# Mutating a minibinder against a phage ABA sandwich domain-containing protein

The target is a phage ABA sandwich domain-containing protein from an Oligoflexia bacterium.

Target sequence: MPTLWQKNGNESPRKDSHIMDAGRKLDSLIAQHVFPELFEGIDIPQFSTDLNVAWKVVEEICGRTIQLQLSGNRIWRARFHISEAHTLETRDHAGLGSTPAQAICLAALAVKGVKP

Starting binder sequence: DLEEEFRFGDVRLRARYGRDADGNRVVRLIIERPNLPANPTPEELERDRRERIEVLRQVRRSFTRFFLAQ

Predicted starting complex, target first:
């Protein structure tokens, strides 16, 4: 009788269908993993709820990004296309959100290998 | 569809604003750094970083306008 299946939406992360809510928890993960020298735990910017603040995340991630795509209407998808110059490999990292800011933050965590 | 180009130093960004087949708004930013060496020094990396940030700041106003102009 696996009640666990009802409580864990993370059991199917391969399709990027998991959406972590925008807010302080997501903002903390961004501060911790995208801006490690800025993580202090007290004045975390509102990365996931303000697109102008989320743009700082875009600025930080774009070190190896060759393309950013953002698309949506009611559901937003952000995709960072990363090129590894020395291996000629490319990878796509995507996030889905109800706003562009949330989608950018989730995609950035995917770039950093963080599974929220 | 609207296309714009932003350039600062050795960094070029092409921005394409449009809609996909389902009518969703789409923004594609294509970033090119043709003069960044394969093994850049820390100074070259920092200059490249500052140039990319400047280009992204230039495009942010167009990006925000595209999402807010409805």
């Amino acid at each position: 009788m696996p009640t666990l299946w009802q409580k864990n939406g993370n059991e199917s992360p391969r399709k990027d269908s998991h959406i972590m809510d925008a807010g302080r928890k997501l903002d903390s993960l961004i501060a911790q993993h995208v801006f490690p020298e800025l993580f202090e735990g007290i004045d975390i910017p509102q990365f996931s709820t303000d697109l102008n603040v989320a743009w700082k995340v875009v600025e930080e991630i774009c070190g190896r990004t060759i393309q950013l795509q953002l698309s949506g209407n009611r559901i937003w998808r952000a995709r960072f296309h990363i090129s590894e110059a020395h291996t000629l490999e490319t990878r796509d990292h995507a996030g889905l959100g109800s706003t562009p800011a949330q989608a950018i933050c989730l995609a950035a965590l995917a770039v950093k290998g963080v599974k929220p | 569809d609207l296309e714009e180009e932003f350039r600062f130093g050795d960094v070029r960004l092409r921005a394409r604003y449009g809609r996909d087949a389902d009518g969703n708004r789409v923004v594609r930013l294509i970033i090119e750094r043709p003069n960044l060496p394969a093994n850049p020094t820390p100074e070259e990396l920092e200059r490249d970083r500052r140039e990319r940030i400047e280009v992204l700041r230039q495009v942010r106003r167009s990006f925000t306008r595209f999402f807010l102009a409805q």

Nothing here was measured in a lab: every structure and every outcome is a computed prediction.

## The binder's helix and third strand

The first variant pairs R52Q and R60I in the binder's helix. Arg52 hydrogen-bonds to the backbone of target Cys62 and lies against Cys62 and Gly63, while binder Arg60 rests on target Trp55. Predicted binding is much weaker. The variant cannot be placed reliably on the target, so its contacts are unknown, and either mutation could be responsible.

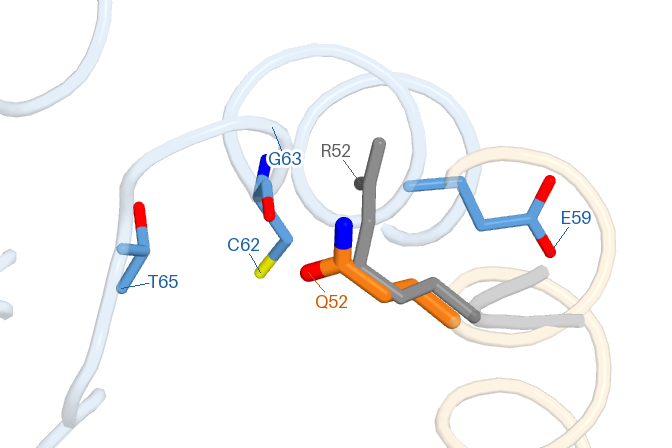
R52Q laid onto the starting design's pose near target Glu59, Cys62, Gly63 and Thr65, with the old side chain gray, the new one orange and target residues blue. The close-ups each come from a single predicted structure, whose polar contacts are dashed; the text counts only contacts that most of the models share.

Next, the starting design receives I31F in its third strand and T64V in its helix. Binder Ile31 makes a backbone hydrogen bond with target Ile66, and binder Thr64 only grazes target Asn52. The modelled interaction gets stronger, making this the best design so far. Phe31 keeps the bond and lays its ring against target Thr65 and Ile66, while Val64 brushes target Leu51 and Asn52. Extra nonpolar contact is a plausible cause, though the credit cannot be divided. Both mutations are carried forward.

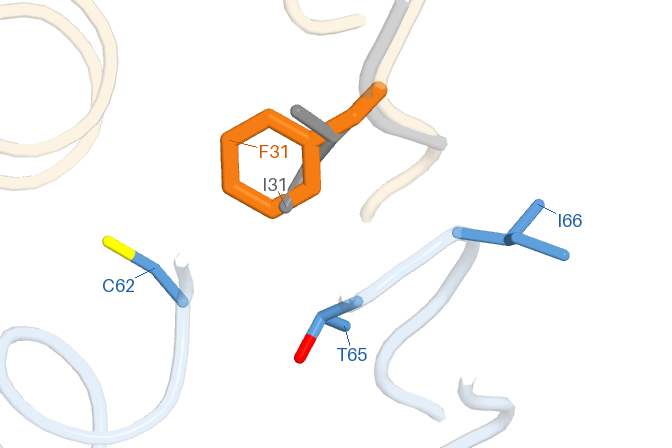
I31F beside target Cys62, Thr65 and Ile66.

R25Y replaces a binder strand residue that shares a backbone hydrogen bond with target Gly72 and leans on target Trp76. Predicted binding is about the same. Tyr25 keeps both contacts, and binder Asn24 gains a hydrogen bond to target Asn73. The positive charge appears dispensable here.

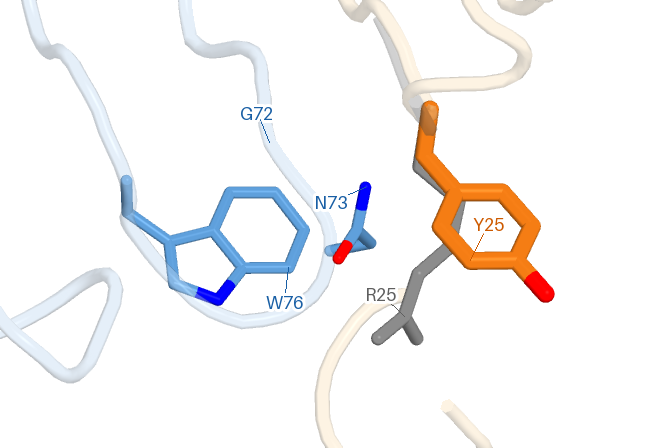
R25Y with target Gly72, Asn73 and Trp76.

R60S and F63I shrink two side chains on the binder's helix. In the best design so far, Arg60 hydrogen-bonds to target Asn52 and touches Trp55, and Phe63 meets target Leu51, Trp55 and Leu70. The modelled interaction hardly changes. Both new residues retain only Trp55, and binder Phe31 loses its side-chain contact with target Ile66. Binder Asn24 again bonds to target Asn73, which may offset the losses, but the contacts give no clear explanation.

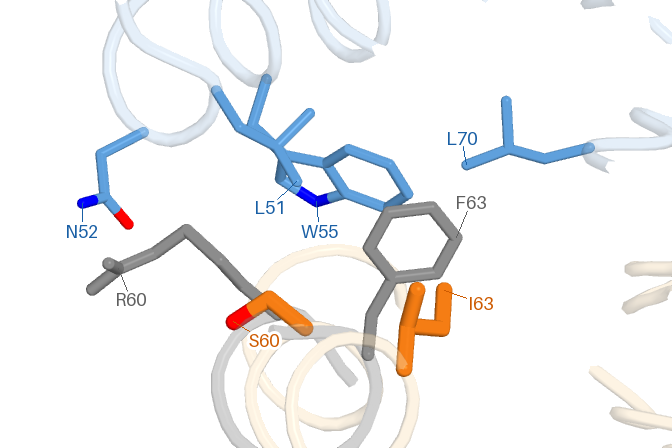
F63I and R60S near target Leu51, Asn52, Trp55 and Leu70.

## Along the paired strands

V27T and L29I fall where the binder's strand pairs with the target's. Val27 has a backbone hydrogen bond with target Leu70; Leu29 has one with target Leu68 and nestles against Trp55 and Leu68. This variant is expected to be a weaker binder. All those contacts survive, although binder Phe31 stops resting on target Ile66. A more polar residue at 27 or earlier branching at 29 might disturb the fit.

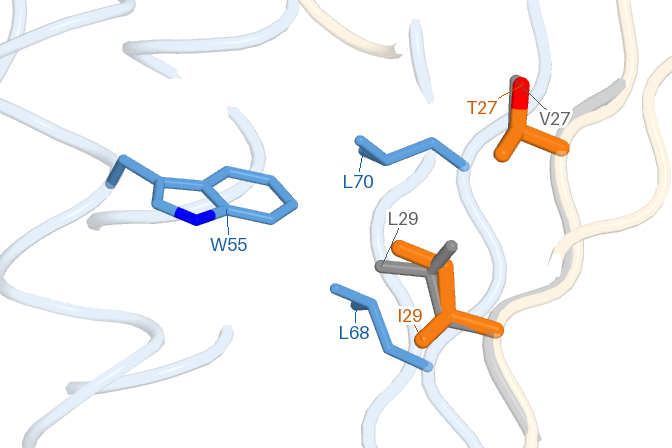
L29I and V27T facing target Trp55, Leu68 and Leu70.

Another variant combines V26I in the strand with D48K in the helix. Binder Val26 touches target Ser71, and binder Asp48 is just within reach of target Gly63. Predicted binding is weaker. Ile26 adds contact with target Gln69, Lys48 finds no lasting partner, and the ring of binder Phe31 leaves target Thr65 and Ile66. That lost packing may matter, but it cannot be traced to either mutation alone.

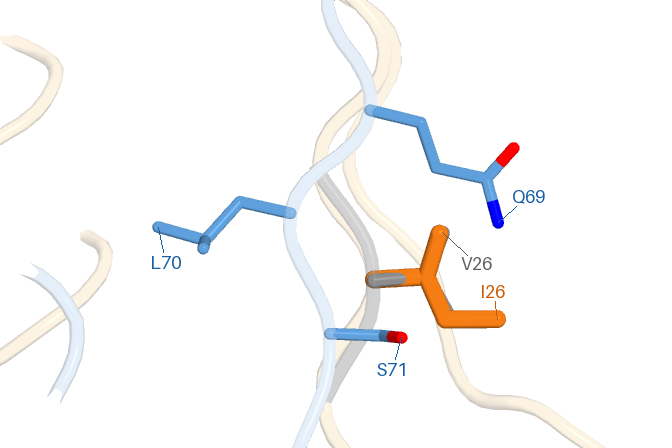
V26I next to target Gln69, Leu70 and Ser71.

N24H comes together with R60V. Binder Asn24 sits against target Gly72, and binder Arg60 engages target Asn52 and Trp55. The modelled interaction gets far weaker. His24 reaches target Asn73 as well as Gly72, while Val60 keeps Trp55 without the bond to Asn52. Binder Phe31 also loses target Thr65, and binder Arg52 loses packing against target Cys62.

The variant with serine at 60 tolerates losing the same Asn52 bond. Valine and isoleucine, however, branch at the beta carbon, which suits helices poorly. This could contribute to both large drops involving position 60, though neither mutation is tested alone.

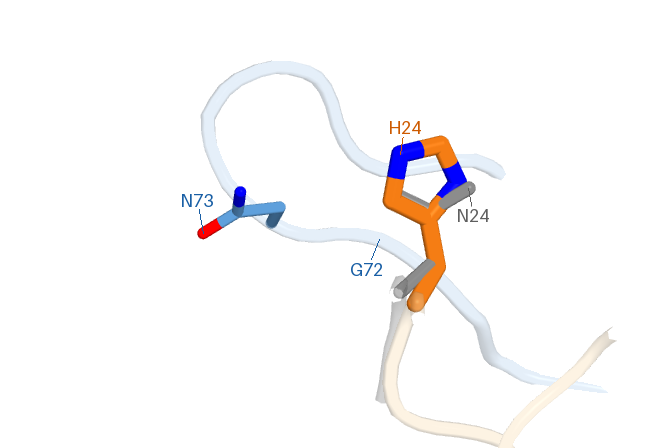
N24H beside target Gly72 and Asn73.

V27I enlarges a binder residue that meets target Leu70 through a backbone hydrogen bond. The variant is predicted to bind about as well as the best design so far. The bond persists; elsewhere, binder Val64 gains contact with target Asn52 and binder Ile53 loses target Glu59. The extra carbon seems to find nothing useful to touch.

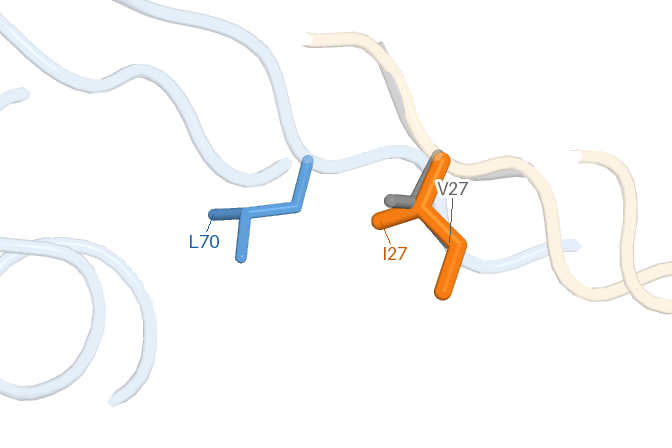
V27I opposite target Leu70.

R25K keeps the charge of binder Arg25, which contacts target Gly72 and Trp76. Predicted binding is essentially unchanged. Lys25 holds the backbone bond to Gly72 but no longer touches Trp76. Together with the tyrosine result, this suggests that the backbone matters more here than the side chain.

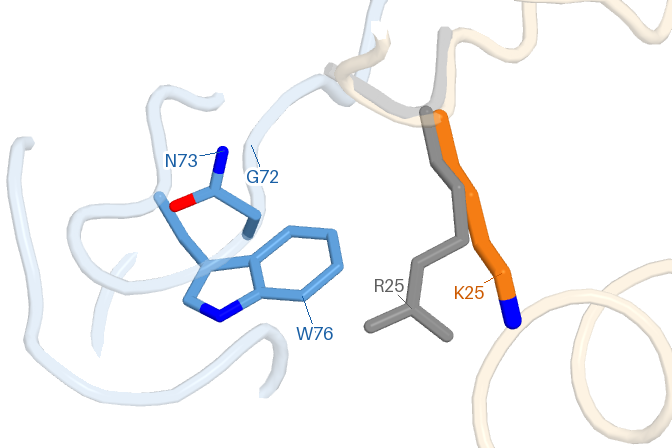
R25K near target Gly72, Asn73 and Trp76.

V27Q is paired with R33K, in the binder loop after the strand. Val27 bonds to the backbone of target Leu70, and Arg33 has only fleeting contact with target Gly63. The variant is predicted to bind much worse. Gln27 keeps the bond, and Lys33 has no stable target contact. Binder Phe31 loses its packing with target Thr65 and Ile66, as binder Arg52 does with target Cys62. Either mutation may have loosened this end of the interface.

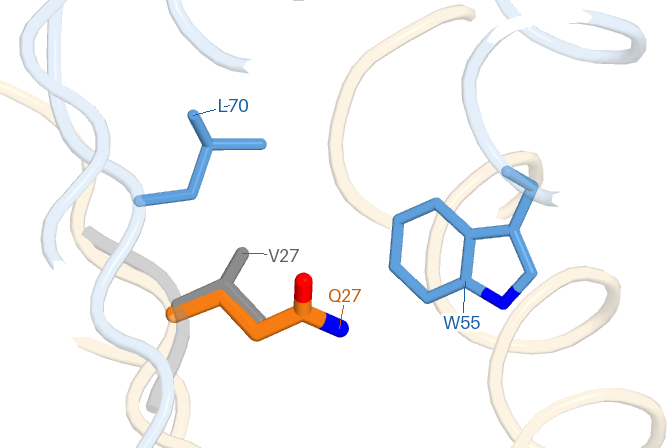
V27Q with target Trp55 and Leu70.

## The helix face and its neighbouring strand

F67Y adds a hydroxyl to a ring near the end of the binder's helix, where Phe67 lies against target Leu70 and Trp76. The modelled interaction stays about level. Tyr67 keeps Trp76 and trades Leu70 for target Pro100, so one nonpolar contact may simply compensate for another.

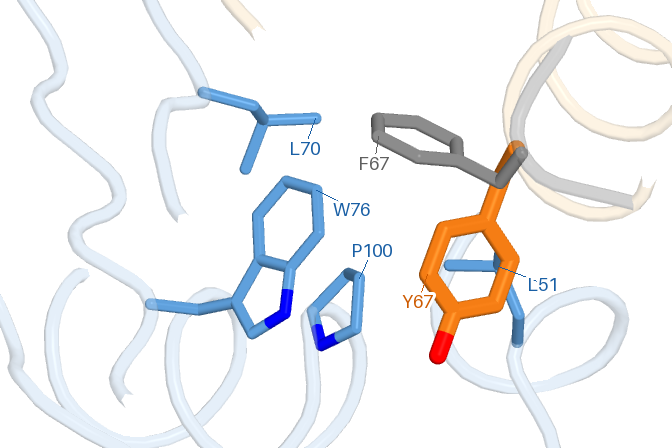
F67Y among target Leu51, Leu70, Trp76 and Pro100.

V27H and R52Y change strand and helix together. Binder Val27 pairs with target Leu70. Binder Arg52 now hydrogen-bonds to the backbones of target Cys62 and Thr65 while lying against Cys62 and Gly63. Predicted binding is far weaker. His27 keeps its backbone bond and Tyr52 keeps the packing, but the hydrogen bonds from position 52 vanish, as does the salt bridge from binder Arg49 to target Glu60.

Arginine can donate hydrogen bonds to several backbone carbonyls at once, which probably suits this target loop. Both variants that replace Arg52 fare much worse in the predictions, although each carries a second mutation.

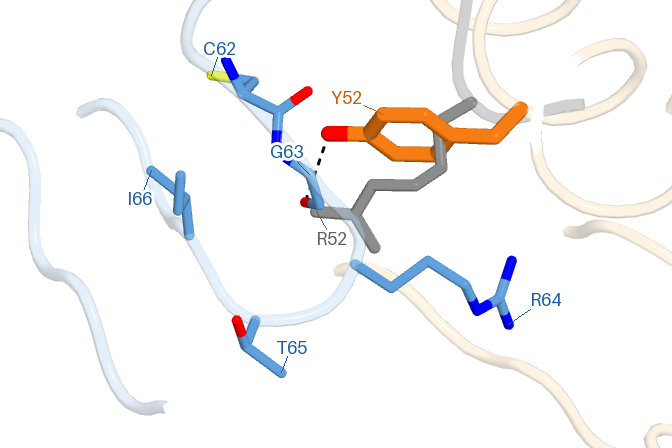
R52Y against target Cys62, Gly63, Arg64, Thr65 and Ile66.

L56I alters a binder helix residue that touches target Val58, Glu59 and Cys62 and makes a backbone hydrogen bond to Trp55. The result is expected to be a weaker binder. Ile56 keeps these contacts and adds packing with Trp55, and binder Phe31 gains target Cys62, but the bridge from binder Arg49 to target Glu60 disappears. Beta branching may shift or strain the helix enough to outweigh the added contacts.

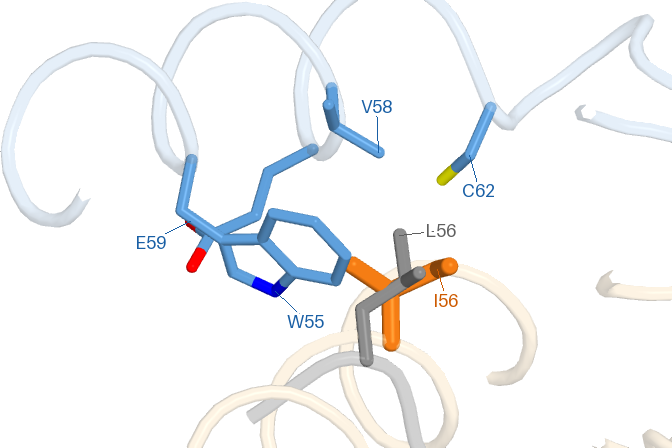
L56I among target Trp55, Val58, Glu59 and Cys62.

## The ends and middle of the interface

N24F puts an aromatic ring at the start of the binder's strand, where Asn24 touches target Gly72. The modelled interaction gets weaker. Like histidine before it, Phe24 contacts both Gly72 and Asn73. A bulky ring may sit poorly beside this polar turn, though the contacts alone do not show why.

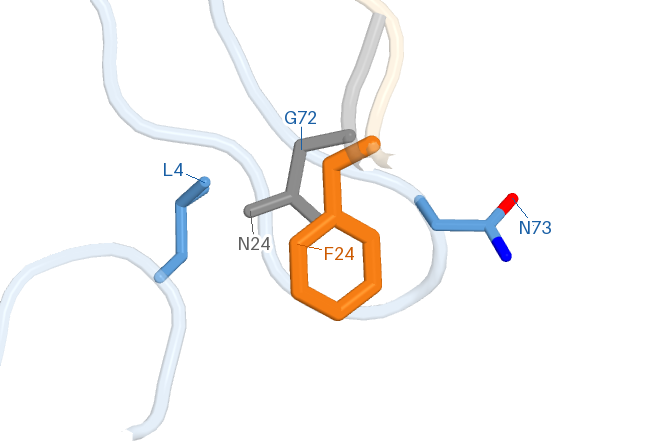
N24F near target Leu4, Gly72 and Asn73.

V27G removes the side chain of binder Val27, the backbone partner of target Leu70. This variant is predicted to bind better and becomes the best design so far, so Gly27 is carried forward. The backbone bond remains and no new contact appears, leaving the gain unexplained. Glycine usually destabilizes strands, but its flexibility might let this one settle against the target. Size alone is an unlikely explanation, since the larger isoleucine makes little difference.

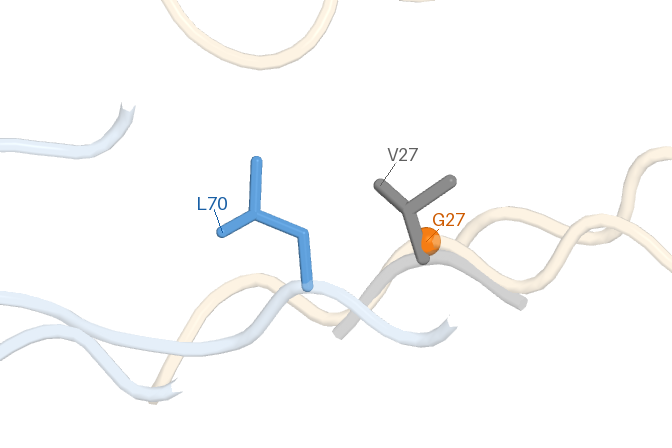
V27G opposite target Leu70.

R49Q neutralizes the binder helix residue that forms a salt bridge with target Glu60. Predicted binding is much the same, and the mutation is not kept. Gln49 only skims target Glu59, Glu60, Cys62 and Gly63, while binder Val59 gains contact with target Trp55. The bridge seems to contribute little, so its loss probably does not explain the earlier drops by itself.

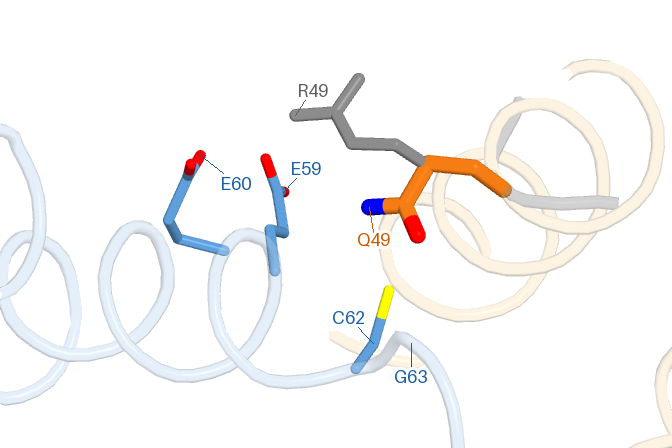
R49Q near target Glu59, Glu60, Cys62 and Gly63.

## The overall design

The best design overall carries V27G, I31F and T64V. Its predicted binding is far stronger than the starting design's, and its interface is modelled with confidence.

Final binder sequence: DLEEEFRFGDVRLRARYGRDADGNRVGRLIFERPNLPANPTPEELERDRRERIEVLRQVRRSFVRFFLAQ

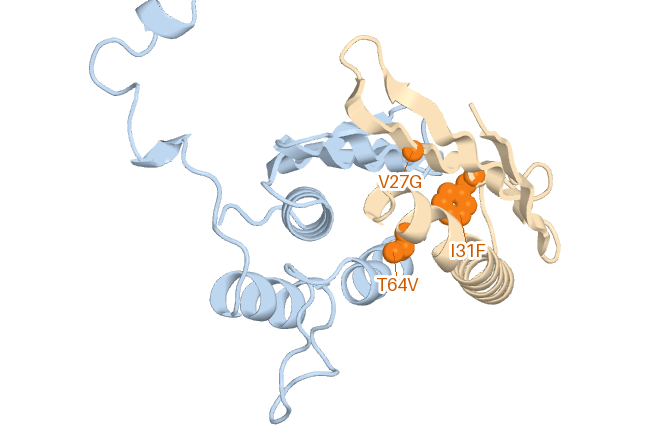
The whole final complex, with the target pale blue, the binder pale orange and the side chains that differ from the start as orange spheres.

## What this target wants

The predictions favor a binder strand whose positions 25, 27, 29 and 31 make backbone hydrogen bonds with target Gly72, Leu70, Leu68 and Ile66. They favor glycine at binder position 27 and, as a pair, phenylalanine at 31 against target Thr65 and Ile66 with valine at 64 against target Leu51.

On the binder's helix, the favored arrangement keeps Arg52 bonded to the target's loop backbone and Leu56 against target Val58, Glu59 and Cys62. Binder Leu29, Arg60 and Phe63 cover target Trp55, although Ser60 with Ile63 is tolerated. Binder position 67 accepts phenylalanine or tyrosine beside target Trp76, and positions 25 and 49 do not need their charge.

The predictions disfavor phenylalanine at binder position 24 and isoleucine at 56. On the less certain evidence of paired mutations, they also disfavor polar residues at 27, beta-branched residues at 60 and replacing Arg52.